# Editing a nanobody against DNA polymerase III subunit epsilon

The target, DNA polymerase III subunit epsilon: MSEIAIAFGDIETTGLKQEDGHRIIEIAFSMWRYNCATGDKRKVGKTWVQRINPLRAIDPGAEAVHGISLASLRGQPVWEDVAPKVHKLLAMTTVFVAHNGEGFDAPFIALELIRVGYKIPNFKVFDTMLEGRAATAYGKVPNLKELCWATGVDYDTDAAHAADYDVEVMENAYWNGIQMGMFPTPGDFVSKL

The starting nanobody, numbered sequentially along its chain: QVQLVESGGGLVRTGGSLRLSCAASGSISGYVTTKWYRQAPGLQREWIATIIIAPLIQYASSVEGRFTGSRENEETVYLYLNNLEPEDTAVYYCEVFVNSQKKVYWGQGTQVTVSS

All structures and effects described here are computational predictions for the binding interface, not measurements.

## Y31W

Predicted binding is weaker than for the starting design, which remains the template, the best design so far. In the binder's CDR1, Y31 rests against target K17, E19, G103, P107, F108 and L111, and hydrogen-bonds to E19 and the Q18 backbone. Tryptophan holds none of these contacts steadily, and binder N99 also loses target G103. The larger ring, which lacks a hydroxyl, probably fits this site poorly.

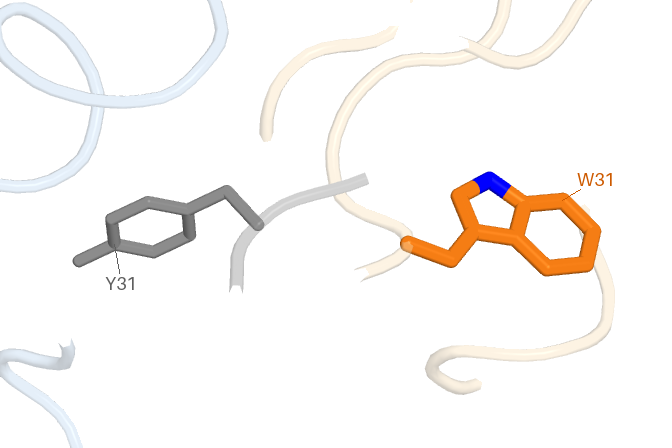
Y31W, with the old binder laid onto the new pose, the old side chain gray and the new orange; target residues, blue in close-ups, are too distant to be drawn here. Each close-up shows one of several predicted models, with close polar atoms joined by dashes; the text goes by what most predictions agree on, which may be fewer bonds.

## K35V

This edit is predicted to weaken binding greatly. K35 in CDR1 forms a salt bridge with target E102, whereas the short, uncharged valine finds no steady partner. The acidic target residue appears to need a positive charge within reach.

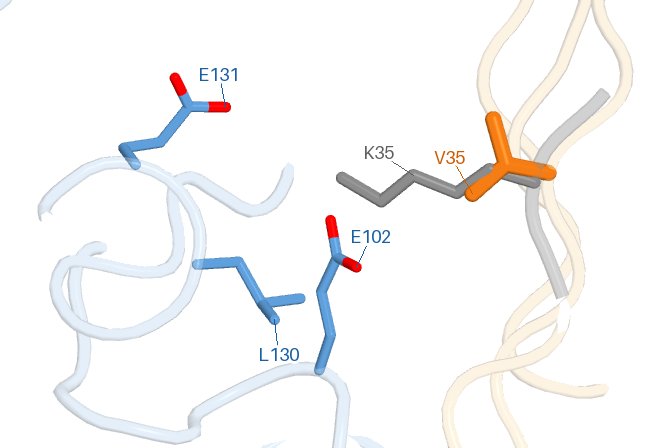
K35V, with target E102, L130 and E131.

## F97N+N99V

The predicted effect of these CDR3 edits is strongly negative. Binder F97 lies against target G103, M129 and L130, while asparagine only grazes M129. Valine at binder position 99 still meets G103 but lacks N99's hydrogen bonds to target N100 and the G103 backbone. Hydrophobic and polar contacts go together, so either loss could be responsible.

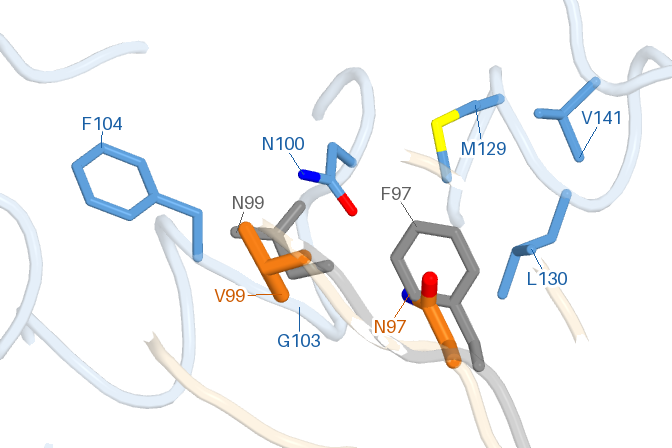
F97N+N99V, with target N100, G103, M129 and L130.

## Q58Y+K102E

Predicted binding is stronger, and this mutant becomes the template. In CDR2, Q58 only brushes target K124 and V125; tyrosine settles against both and hydrogen-bonds to the target's F123 backbone. In CDR3, binder K102 has marginal contact with target N100, M129 and V141, and its replacement just skims V141. The tyrosine looks the likelier source of the gain, but neither edit is tested alone. Both chains now carry an E102.

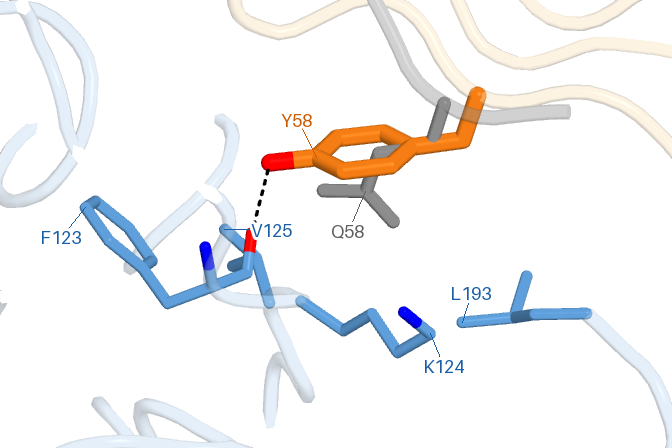
Q58Y, with target F123, K124, V125 and L193.

## T33H+I53W

Together these edits are predicted to impair binding severely. Binder T33 touches target E102 and hydrogen-bonds to its backbone, while binder I53 leans on target P107 and L111. The mutant cannot be placed reliably on the target, so its contacts are unknown. Both replacements are bulkier, which makes crowding a plausible cause.

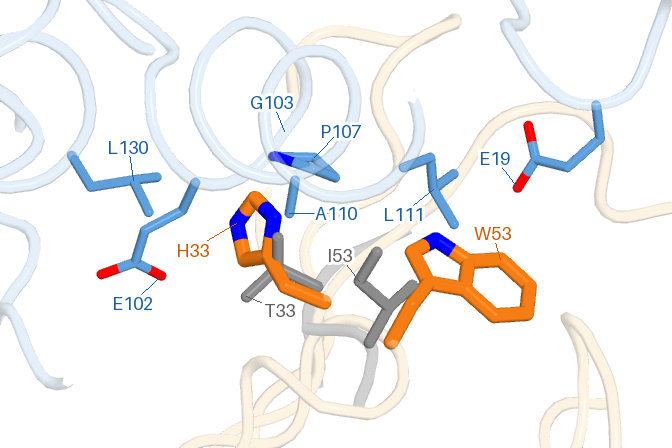
T33H+I53W, with target E102, G103, P107 and L111.

## T33S

Serine is predicted to improve binding and is carried into the template. It stays against target E102, but the hydrogen bond moves from that residue's backbone to its side chain. Dropping threonine's methyl group may free the hydroxyl to turn toward the carboxylate.

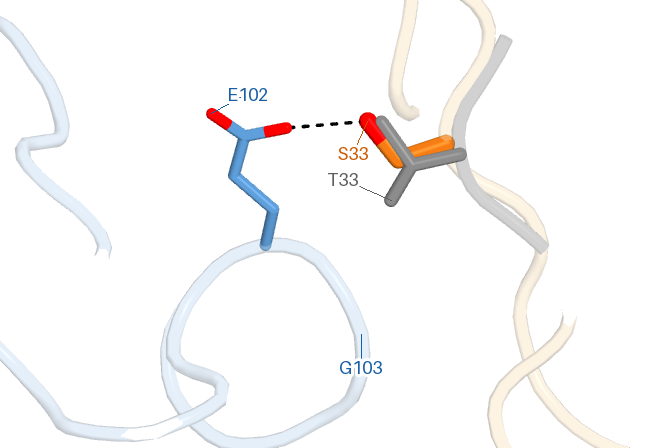
T33S, with target E102 and G103.

## I53V

Predicted binding is essentially unchanged, and the template keeps I53. The shorter valine retains target P107 but no longer reaches L111, while binder F97 picks up target V141. Either the L111 contact matters little or the new contact offsets its loss.

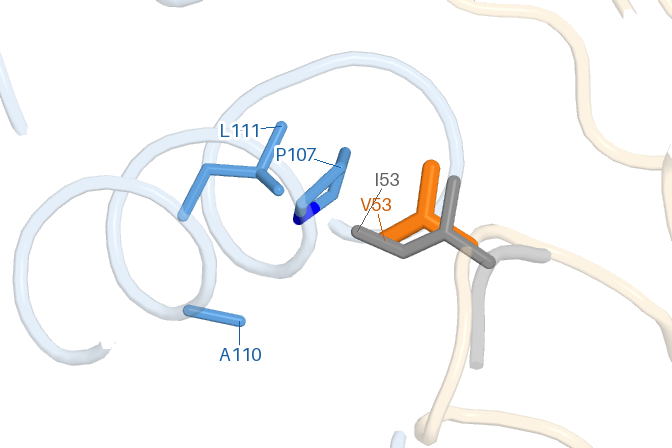
I53V, with target P107, A110 and L111.

## I52K+E102Y

This mutant's predicted binding is far weaker. I52 in CDR2 sits against target E102 and P107, whereas the binder's own E102 has only a glancing contact with target V141. No dependable arrangement of the complex emerges after the edits. Burying lysine's charge in isoleucine's place may be costly even near a glutamate, though the tyrosine could also contribute.

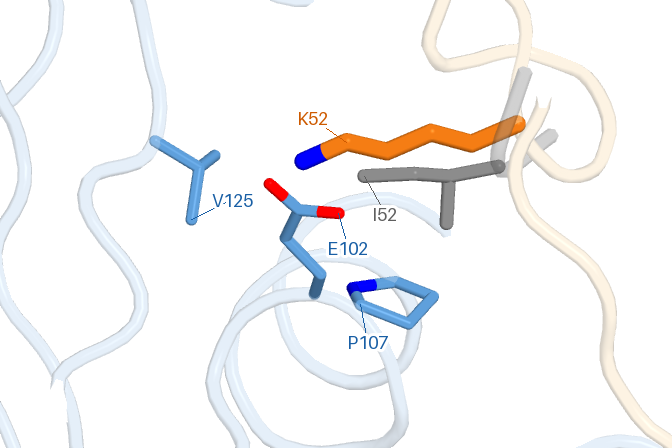
I52K, with target E102, P107 and V125.

## Y31Q+T50P

The pair has a large negative predicted effect. It removes the binder's Y31 ring, which spans the target's K17–E19 loop and the helix around P107, and replaces binder T50, which scarcely meets target E102. The mutant's position is too uncertain to assign contacts. Glutamine probably cannot fill the aromatic site, and proline may distort the CDR2 backbone.

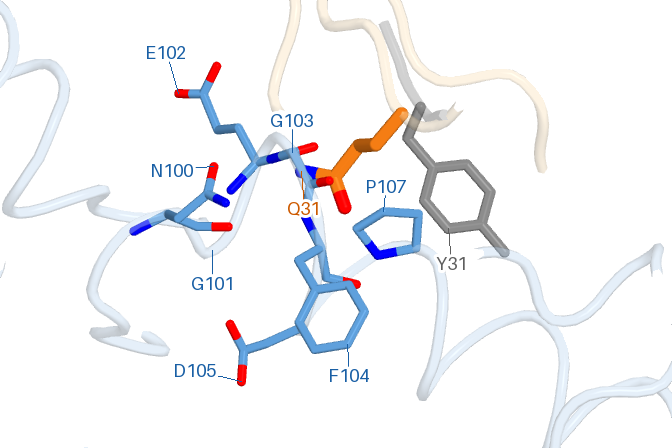
Y31Q, with the mutant laid onto the template's pose, near target E102, G103, F104 and P107.

## L56V

This edit is predicted to weaken binding sharply. L56 in CDR2 nestles against target A106 and F123, and with valine there the model finds no convincing binding position. Both side chains are hydrophobic, so leucine's extra reach or its shape is probably what matters. Compare binder position 53, where shortening to valine makes little difference.

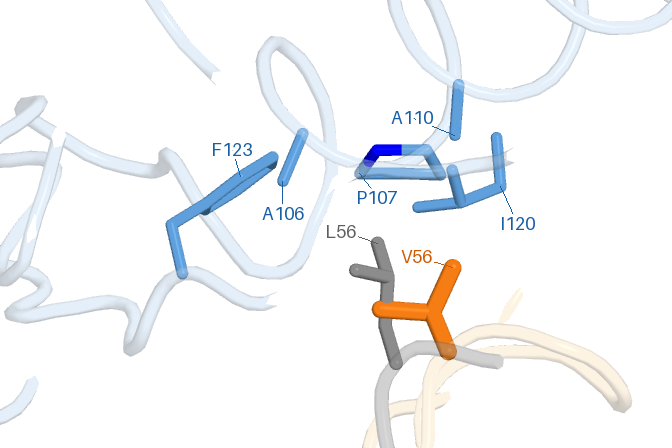
L56V, with target A106, A110, I120 and F123.

## S33E+L56G

Predicted binding is much weaker, and the mutant has no well-defined placement. Binder S33 hydrogen-bonds to target E102, so a glutamate there would bring like charges together. Glycine removes the binder side chain that meets target A106 and F123. Either edit could account for the result.

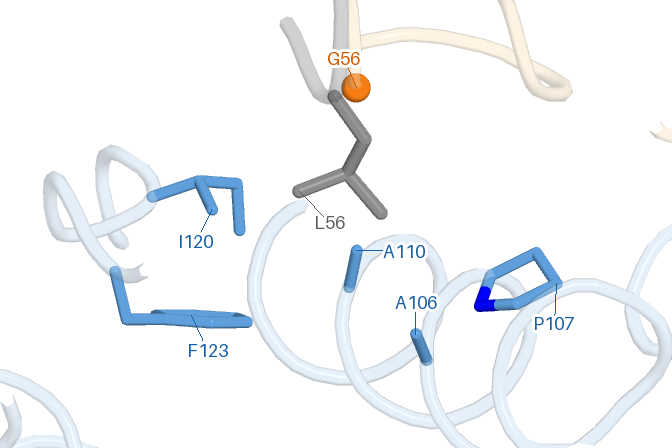
L56G, with the mutant laid onto the template's pose, near target A106, A110, I120 and F123.

## Y31W+F97V

These edits are predicted to impair binding greatly. Binder W31 again holds none of tyrosine's contacts steadily. Binder F97 touches target N100, G103, M129 and L130, of which valine keeps only L130. The whole binder shifts: its V32, P55 and L56 find new partners, but the losses include the salt bridge from K35 to target E102 and the contact of I52 with target P107. The original aromatic residues may therefore help set the binder's orientation.

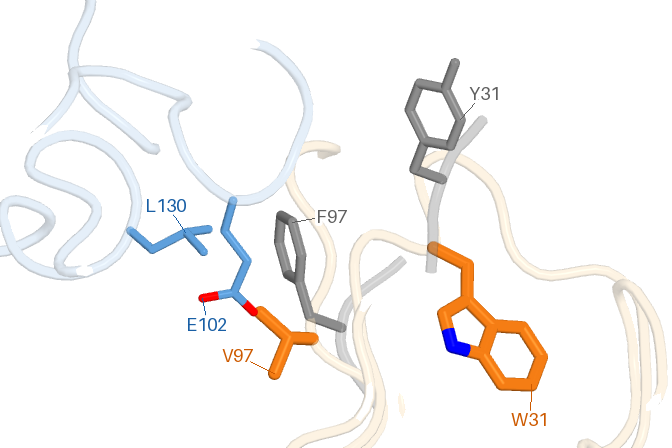
Y31W+F97V, with the old binder laid onto the new pose, near target E102 and L130.

## S33H+K35H

The predicted effect is strongly negative. Binder H33 trades serine's hydrogen bond to target E102 for one to the G103 backbone, and touches both E102 and L130. Binder H35 contacts and hydrogen-bonds to target E102 in place of the salt bridge, while binder Y31 loses target K17. Contacts remain plentiful, but histidine is mostly uncharged at neutral pH, so the missing charge pair is a plausible cause, consistent with K35V.

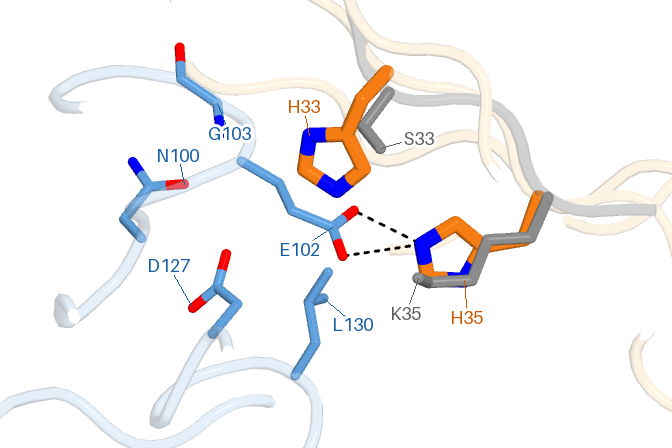
S33H+K35H, with target E102, G103 and L130.

## E95W+N99S

This pair is predicted to strengthen binding, and both CDR3 edits enter the template. Binder position 95 exchanges a salt bridge with target R133 for hydrophobic contact with L130. Binder S99 preserves asparagine's hydrogen bonds to target N100 and the G103 backbone, and binder F97 gains target V141. Better coverage of this nonpolar patch may outweigh the lost salt bridge, although the edits' contributions cannot be separated.

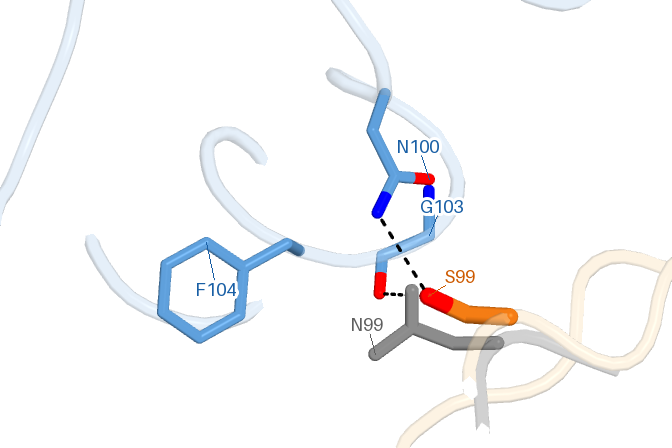
N99S, with target N100, G103 and F104.

## Y31W+W95Q

Predicted binding is far weaker, so the template stands. Neither new residue keeps a steady contact: the network around binder Y31 disappears, as does the contact of W95 with target L130. Binder S99 also lets go of target N100 and G103, echoing Y31W alone. New contacts from binder V32 and I52 to target G103 and V125, respectively, apparently do not compensate.

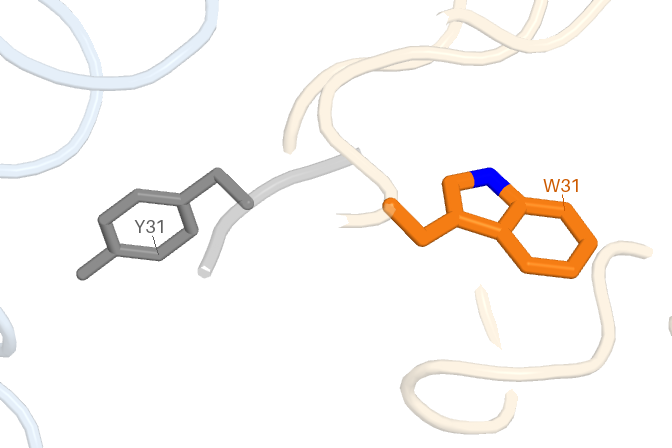
Y31W, with the old binder laid onto the new pose and no target residue near enough to be drawn.

## What the predictions favor

The best design is Q58Y+K102E+T33S+E95W+N99S, whose predicted binding is far stronger than that of the starting nanobody and whose interface is modelled with confidence.

Its sequence: QVQLVESGGGLVRTGGSLRLSCAASGSISGYVSTKWYRQAPGLQREWIATIIIAPLIYYASSVEGRFTGSRENEETVYLYLNNLEPEDTAVYYCWVFVSSQEKVYWGQGTQVTVSS

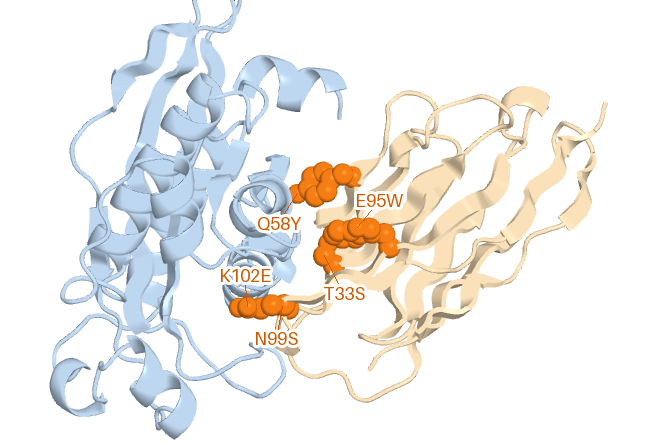
The whole final complex, with the target pale blue, the binder pale orange and the side chains that differ from the start as orange spheres.

The clearest preferences come from single edits. The predictions favor tyrosine at binder position 31, bridging the target's K17–E19 loop and the P107 helix, and leucine at 56, reaching target A106, A110 and F123. Target E102 is best served by a positive lysine at binder position 35 and a small, hydroxyl-bearing serine at 33. Binder position 53 accepts either isoleucine or valine.

Combined edits suggest the rest less directly. They favor a hydrophobic binder residue at 52 against target P107, tyrosine at 58 along target F123 and K124, aromatic rings at 95 and 97 around target L130, and a small hydrogen-bonding residue at 99 beside target N100 and G103.

On the binder, the predictions argue against tryptophan at 31, losing the charge at 35 and shortening 56. More tentatively, they disfavor bulk or negative charge at 33, lysine at 52 and removing the ring at 97.